User: How can a nanobody grip a patch of strands and loops where water-loving acidic groups lie among greasy and aromatic side chains? The target is a head-tail adaptor protein from Clostridium.

Target sequence: MNDMKNRKINILHYVEYENELGETDKKLDYLVKNIWAYYRHATTKETQQAIIANTEVQAVFKINWRNDIDLDCIIEYNGKKYYITDIDDLEGYKSDLKITAYTKDNYNENN

Starting nanobody: QVQLVESGGGLVQPGRSLRLSCAASGYTIKGKGLAWYRQAPGKQRELVASIISRYLINYADSVKGRFTISRDNGKNTVYLQMNSLKPEDTAVYYCNVSLGEYWGQGTQVTVSS

The two are predicted to dock like this:
Amino acid sequence: MNDMKNRKINILHYVEYENELGETDKKLDYLVKNIWAYYRHATTKETQQAIIANTEVQAVFKINWRNDIDLDCIIEYNGKKYYITDIDDLEGYKSDLKITAYTKDNYNENN
Amino acid sequence: QVQLVESGGGLVQPGRSLRLSCAASGYTIKGKGLAWYRQAPGKQRELVASIISRYLINYADSVKGRFTISRDNGKNTVYLQMNSLKPEDTAVYYCNVSLGEYWGQGTQVTVSS
Repeated sequence: MNDMKNRKINILHYVEYENELGETDKKLDYLVKNIWAYYRHATTKETQQAIIANTEVQAVFKINWRNDIDLDCIIEYNGKKYYITDIDDLEGYKSDLKITAYTKDNYNENN
Repeated sequence: QVQLVESGGGLVQPGRSLRLSCAASGYTIKGKGLAWYRQAPGKQRELVASIISRYLINYADSVKGRFTISRDNGKNTVYLQMNSLKPEDTAVYYCNVSLGEYWGQGTQVTVSS
């Protein structure tokens, strides 16, 4: 049984630009918008495997395979930014990418 | 099959530098967190440096400003540049790929007169 990709997400990446002072700076820009993803909360094991503190809310996204996503990308979903900690190409079959990411924002804050 | 091959260890005098490399095969590191750990005789293994992305890099306090972790996804390799080495840095250094799941066999670094 395949997990349903029934959530919409955006993926951002940093791009460099020259600011008004002539200095190299960087900004977030959309790599891709409005793609379908599977979404769930990470398991305890997945959270403990992250190098980052395991007290933060962790999420798992699954999207169709693509070759332009790396760990420097950021997922935007439901008003939150998720910072990627792991990308699994599911044994290299080029079918799906499983992305583990974290955010500090809980969905139940302030009702 | 996943293999991690560490290199660059050795015996050096205090104040000198070494660059450790860990090349992965049978596994693509592009989407994985990478780390260096070390273990001195009689001590617990400790994190030295970790890198997930260019924005998520951490160092042990004892090595900040002296050590730099980096990755080259094209060469499927993680590096540890170790400058201003001290006798206290003497240890077996292990690379780690994919959130602790895969480990190298270690390379000895000895800092001594």

Advisor: It has to cover the greasy parts while offering partners to any polar groups it buries. All structures and effects discussed here come from computation, not experiment. Numbering runs sequentially along each chain, without an antibody scheme. Mutations are always in the binder, and each step is compared with the parent, the best design so far.

User: Gly31→Ile/Leu34→Tyr binds about as well as the starting design. True or false?

Advisor: False; predicted binding is far worse, with no reliable pose. In CDR1, Gly31 makes a backbone hydrogen bond to target Ile87, while Leu34 has no steady contact. Either bulkier replacement might distort the loop, so the starting design stays.

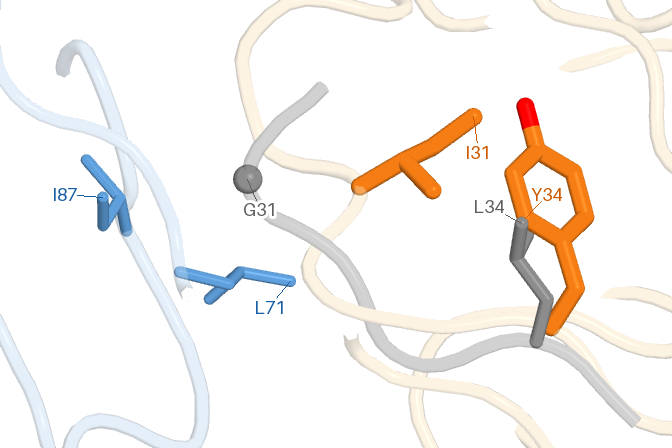
Gly31→Ile/Leu34→Tyr overlaid on the parent's pose near target Leu71 and Ile87, with old side chains gray, new ones orange and target residues blue. Here and below, any dashes link polar atoms that lie close in one sampled model; only those that persist from model to model count as bonds in the text.

User: How does Lys32→Asn/Leu34→Val alter recognition?

Advisor: Predicted recognition worsens sharply, and the model cannot settle on a placement. Binder Lys32 forms a salt bridge with target Asp86, which short, neutral asparagine cannot reproduce. That is a plausible cause, though Val34 may contribute. The pair is dropped.

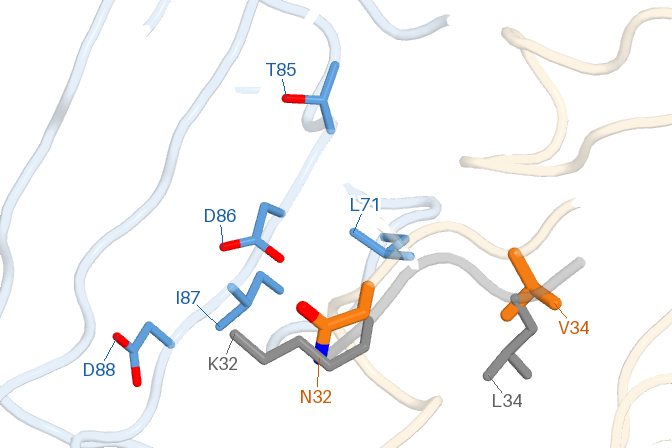
Lys32→Asn/Leu34→Val near target Thr85, Asp86 and Ile87.

User: What would you expect from Leu56→Val?

Advisor: Likely weaker binding, so the parent stands. In CDR2, Leu56 lies against target Ile52 and Tyr102, whereas valine reaches only Tyr102. Binder Arg54 gains a salt bridge to target Asp72, but that apparently cannot make up for the shorter side chain.

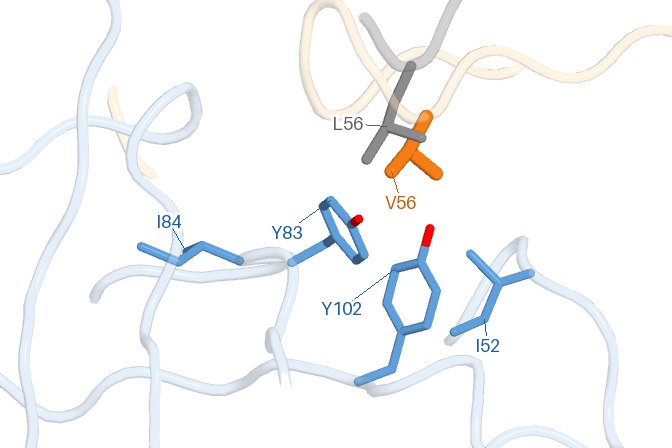
Leu56→Val near target Ile52 and Tyr102.

User: Predict the consequence of Ile52→Phe for target engagement.

Advisor: Probably stronger engagement, and this becomes the parent. The CDR2 isoleucine touches target Ile51 and Thr85; phenylalanine keeps only Thr85. The salt bridge from binder Arg54 to target Asp72 appears, but it did with Val56 too. The ring may fit this surface better, though the contacts alone do not explain the gain.

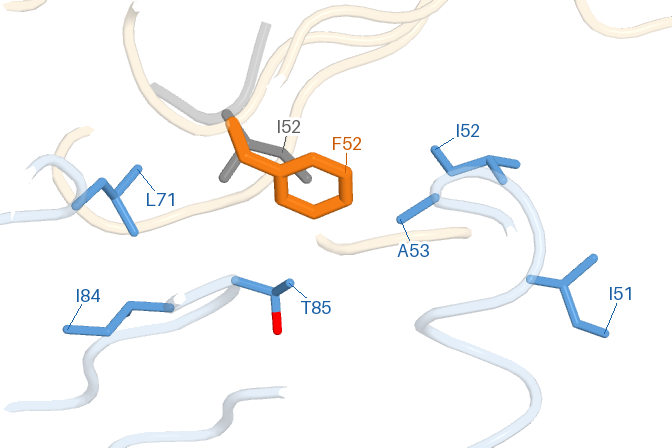
Ile52→Phe near target Ile51 and Thr85.

User: Ser53→Arg/Leu56→Arg leaves binding about the same. True or false?

Advisor: False; the variant is predicted to bind far worse, lacks a credible pose and is discarded. Binder Ser53 nestles against target Leu71 and Asp72, and Leu56 against target Tyr102. Despite the nearby acid, long, charged side chains may be hard to accommodate here.

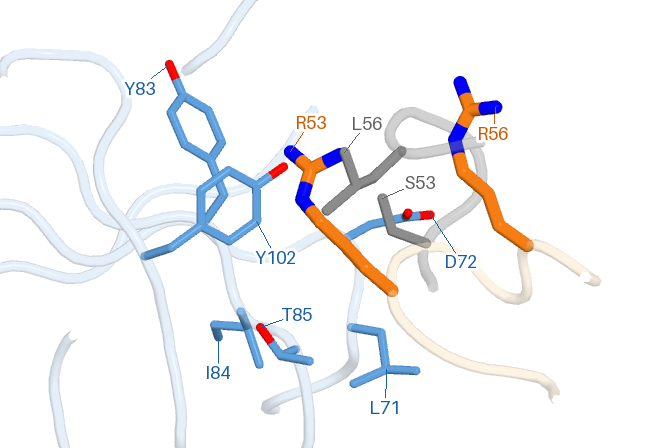
Ser53→Arg/Leu56→Arg near target Leu71, Asp72 and Tyr102.

User: What does Phe52→Ile/Leu56→Phe do to recognition?

Advisor: Recognition worsens in the prediction, so the parent stays. Besides their existing partners, binder Ile52 picks up target Leu71, and Phe56 picks up target Tyr83 and Thr85. Binder Tyr55 also hydrogen-bonds to target Tyr14. Extra contact need not mean better fit, and undoing the favorable Phe52 may account for the decline.

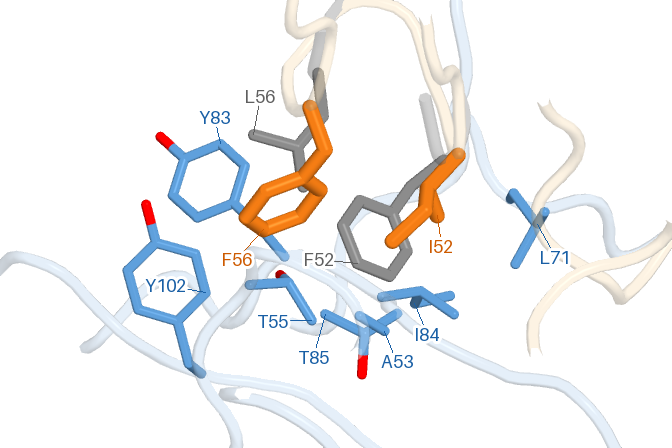
Phe52→Ile/Leu56→Phe near target Leu71, Tyr83, Thr85 and Tyr102.

User: What should happen with Gly31→Asn/Leu99→Met?

Advisor: Expect stronger binding, probably, and both mutations carry forward. Binder Asn31 keeps the backbone bond to target Ile87, leans on Ile87 and Leu71, and hydrogen-bonds to Leu71's backbone. In CDR3, Met99 trades target Gln49 and Ala50 for Glu46, Gln48, Asp86 and Thr100, while binder Leu47 and Ser50 take up target Ala50. Either mutation could supply the gain.

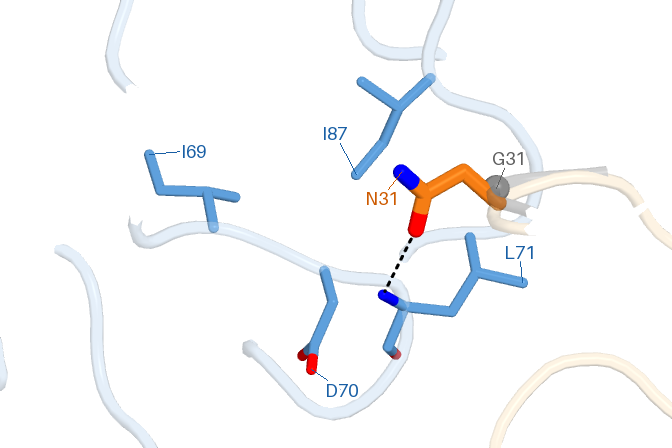
Gly31→Asn near target Leu71 and Ile87.

User: Predict engagement after Phe52→Ile/Asn58→Lys.

Advisor: Probably much weaker, so neither is kept. Binder Phe52 now covers target Gln48, Ala50, Ile51 and Thr85; isoleucine holds only Thr85. Binder residue 58 exchanges contact with target Ile52 for a hydrogen bond to the target Asn54 backbone. The pose shifts and binder Asn31 loses target Leu71. The missing ring may matter, but lysine's effect is not isolated.

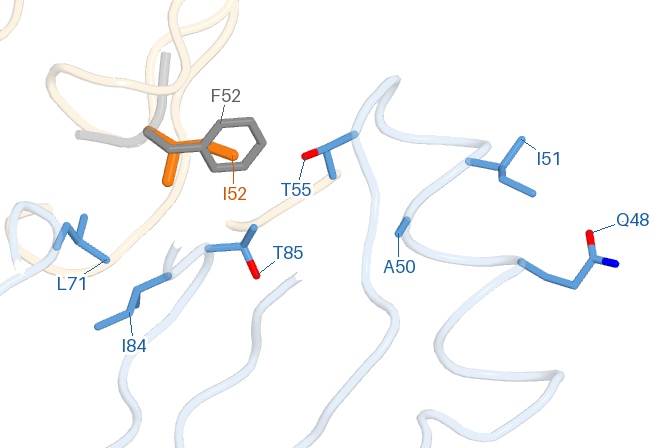
Phe52→Ile near target Gln48, Ala50, Ile51 and Thr85.

User: Asn31→Met/Met99→Asn matches the parent. True or false?

Advisor: False; modelled binding is far worse, and the parent remains. Binder Met31 retains target Ile87 but loses Leu71. Asn99 only grazes target Gln49, giving up methionine's broad contact. The binder shifts, bringing its Arg54 near the like-charged target Lys26. The lost CDR3 packing is one possible cause.

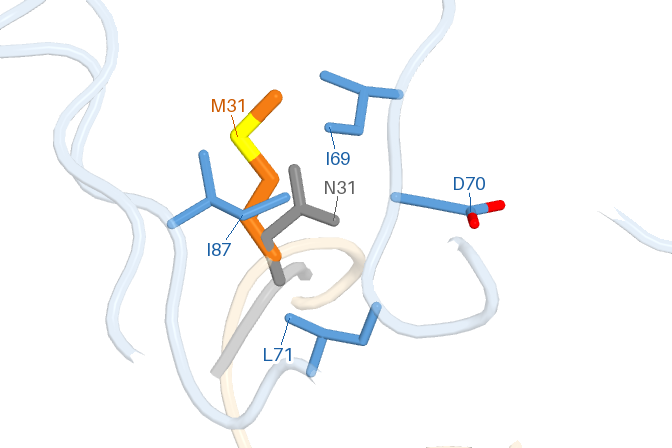
Asn31→Met near target Leu71 and Ile87.

User: How does recognition respond to Asn31→Met/Ser53→Met/Tyr55→Ala?

Advisor: It is predicted to worsen greatly, with no dependable pose, and the set is dropped. In the parent, binder Asn31 and Ser53 both touch target Leu71, while Tyr55 covers target Tyr14, Lys26 and Asp72. Alanine removes that ring and methionine may crowd position 53, but their shares are unknown.

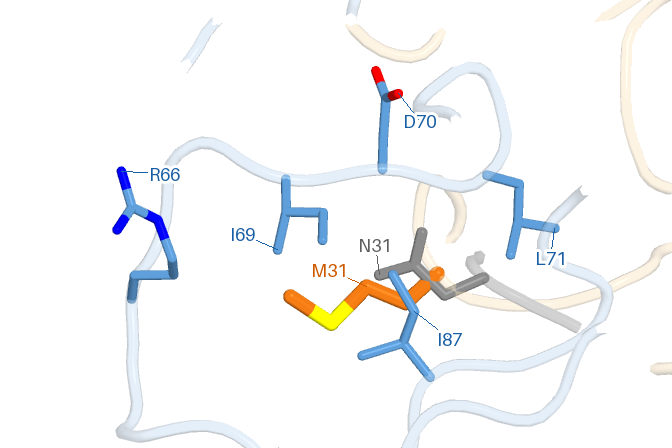
Asn31→Met near target Asp70, Leu71 and Ile87.

User: What would you expect from Asn31→Met/Ser53→Asn/Ser98→Gly?

Advisor: Probably stronger binding, making this the parent. Binder Met31 keeps target Ile87 but releases Leu71, and Gly98 loses serine's hydrogen bond to target Gln48. Asn53 leaves target Asp72, stays on Leu71 and hydrogen-bonds to the Ile84 backbone. In the shifted pose, binder Lys30 touches target Asp70 and bonds to the backbones of Asn67 and Leu71. Met31 also appears in two poor variants, so its context seems to matter.

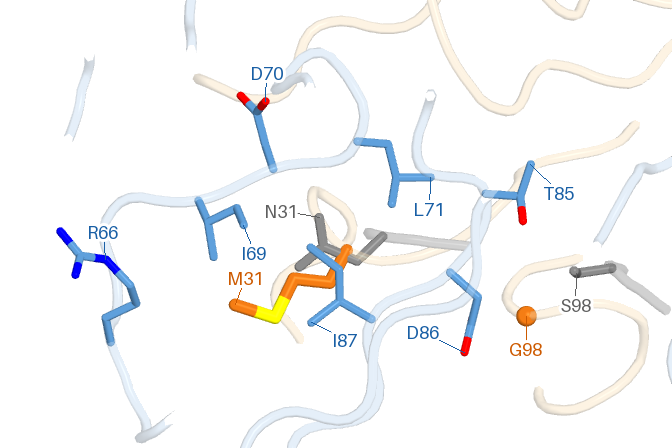
Asn31→Met and Ser98→Gly, with target Asp70, Leu71 and Ile87.

User: Predict how Lys30→His/Leu56→Tyr affects engagement.

Advisor: Probably far weaker engagement, leaving the parent in place. Binder His30 keeps target Asp70 and Leu71 but loses the hydrogen bond to the Asn67 backbone, perhaps for lack of reach. Tyr56 extends from target Thr55 to Glu56 and Tyr102. Again a ring at binder position 56 adds contact in a variant that fares worse.

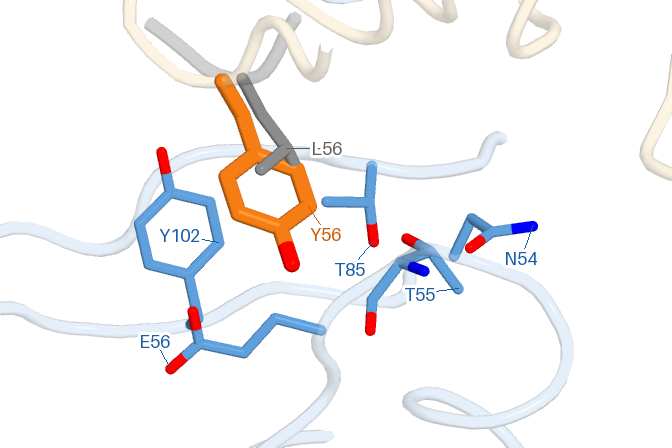
Leu56→Tyr near target Thr55, Glu56 and Tyr102.

User: Phe52→Pro makes little difference. True or false?

Advisor: False; predicted binding is worse, so phenylalanine stays. Its ring spans target Asn54, Thr55 and Thr85, whereas proline touches only Thr55. Binder Asn53 gains a hydrogen bond to target Tyr102 but leaves Leu71, and binder Arg54 loses its backbone bond to target Asp72. Proline's rigidity may reshape CDR2.

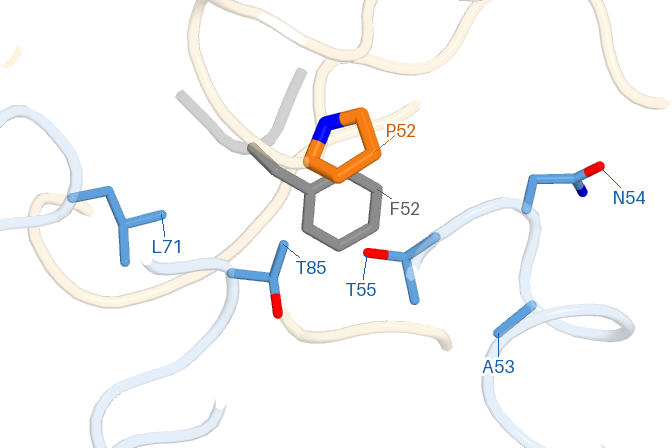
Phe52→Pro near target Asn54, Thr55 and Thr85.

User: How does Met31→Asn/Asn53→Ser change recognition?

Advisor: Computed recognition worsens, and the reversal is rejected. Binder Asn31 regains target Leu71, and Ser53 regains Asp72 but lacks the bond to the Ile84 backbone. The pose shifts, and binder Lys30 loses target Asn67, Asp70 and Leu71. Since Gly98 is still present, the Met31 and Asn53 pairing appears to support the parent's pose.

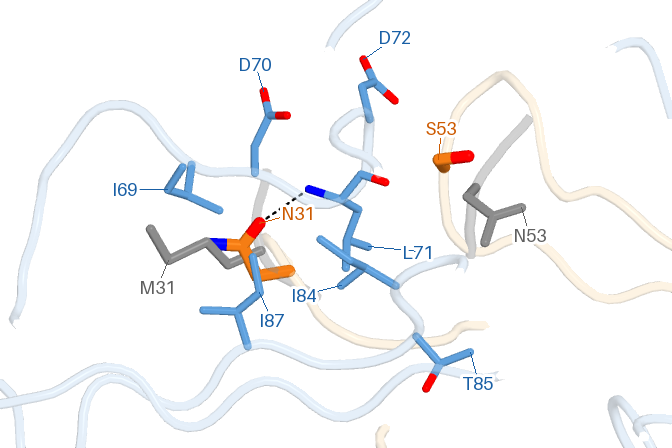
Met31→Asn/Asn53→Ser near target Leu71, Asp72, Ile84 and Ile87.

User: What do you expect from Phe52→Leu?

Advisor: Likely much weaker binding, so the parent holds. Leucine keeps target Thr85 but loses Asn54 and Thr55. Binder Leu56 also leaves target Thr55, and binder Asn58 loses its hydrogen bond to the target Asn54 backbone. Greasiness alone seems insufficient; the broad ring may hold this stretch of CDR2 against the target loop.

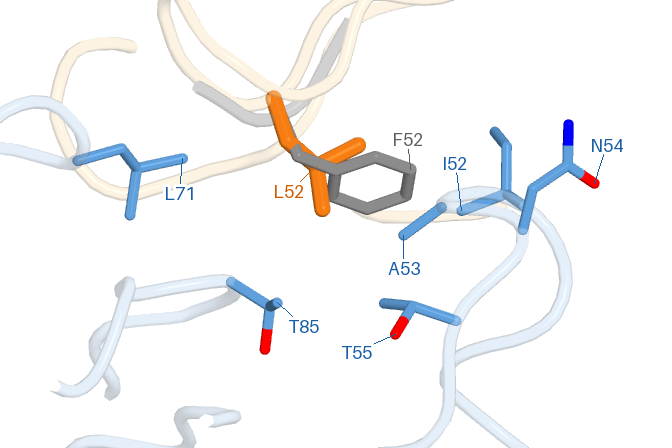
Phe52→Leu near target Asn54, Thr55 and Thr85.

User: Predict the effect of Lys30→Leu/Asn53→Gln.

Advisor: Probably far weaker engagement, with no trustworthy pose, so both are dropped. Leucine lacks the amine with which binder Lys30 can bond to the target Asn67 backbone. Glutamine keeps Asn53's amide, but its extra carbon may misalign it with the target Ile84 backbone. Either could be responsible.

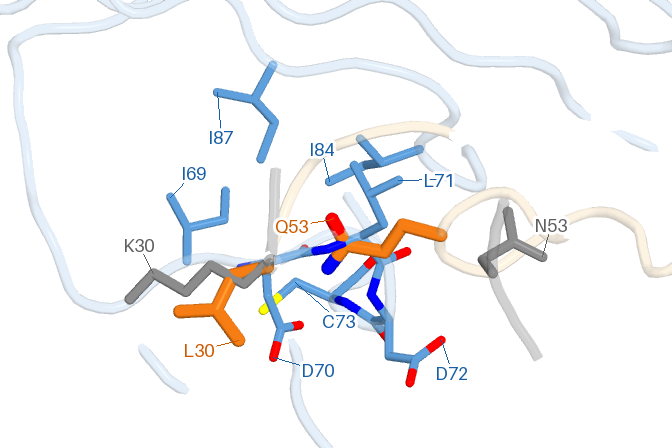
Lys30→Leu/Asn53→Gln overlaid on the parent's pose near target Asp70, Leu71 and Ile84.

User: Ser50→Gly/Arg54→Leu binds about as well as the parent. True or false?

Advisor: False; it is predicted to bind worse and is set aside. Binder Ser50 only brushes target Asn54, and glycine makes no lasting contact. Leu54 keeps target Tyr14 and the backbone bond to Asp72, rests against Asp72, and removes the like-charge pairing with target Lys26. These contacts do not explain the decline.

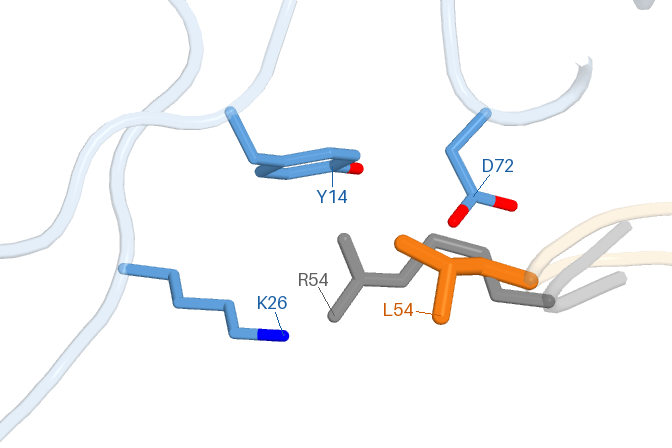
Arg54→Leu near target Tyr14, Lys26 and Asp72.

User: How does Tyr55→Arg/Glu101→Lys alter recognition?

Advisor: Predicted recognition improves, and both are kept. Binder Arg55 preserves tyrosine's hydrogen bond to target Tyr14 and its contact with Tyr83. In CDR3, Glu101 has no steady partner, whereas Lys101 forms a salt bridge with target Glu91. Added positive charge plausibly suits this acidic surface, though neither mutation is tested alone.

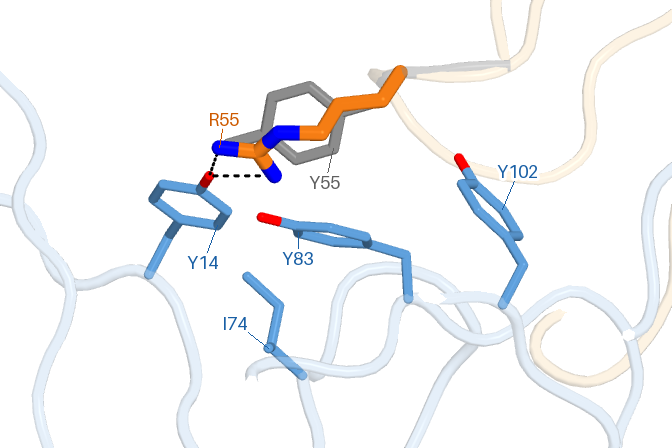
Tyr55→Arg near target Tyr14 and Tyr83.

User: Which design is best overall, and what does this target want?

Advisor: That last variant, which has a confidently modelled interface and is predicted to bind far better than the start. It carries Gly31→Met/Ile52→Phe/Ser53→Asn/Tyr55→Arg/Ser98→Gly/Leu99→Met/Glu101→Lys.

Final sequence: QVQLVESGGGLVQPGRSLRLSCAASGYTIKMKGLAWYRQAPGKQRELVASIFNRRLINYADSVKGRFTISRDNGKNTVYLQMNSLKPEDTAVYYCNVGMGKYWGQGTQVTVSS

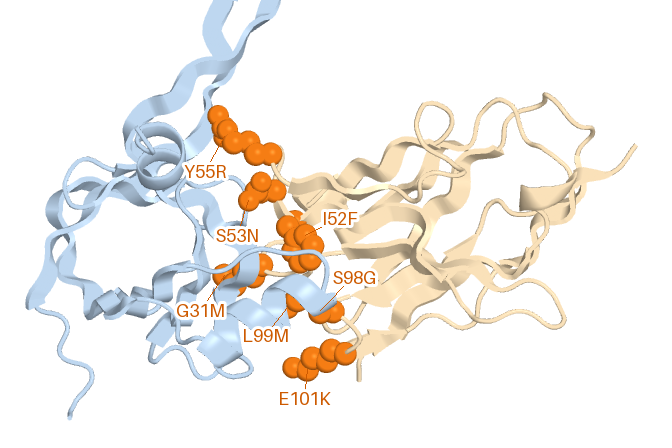
The final complex, with the target pale blue, the binder pale orange and side chains that differ from the start as orange spheres.

The predictions favor a CDR1 that bonds to exposed target backbone: Lys30 to Asn67 and Leu71, and Met31 to Ile87. They also favor positive charges opposite acids, with binder Lys32 at target Asp86 and binder Lys101 at target Glu91.

In CDR2, the clearest predicted preference is for phenylalanine at 52, spanning target Asn54, Thr55 and Thr85. The favored neighbors are a compact amide at 53 for the target Ile84 backbone, arginines at 54 and 55 by target Tyr14, and leucine at 56 against target Thr55. In CDR3, methionine is retained at 99, touching target Ala53.

The predictions argue against isoleucine, leucine or proline at binder position 52, and against valine at 56. They also disfavor long side chains at 53, rings at 56 and replacing Lys30 or Lys32, although that evidence comes only from combined mutations.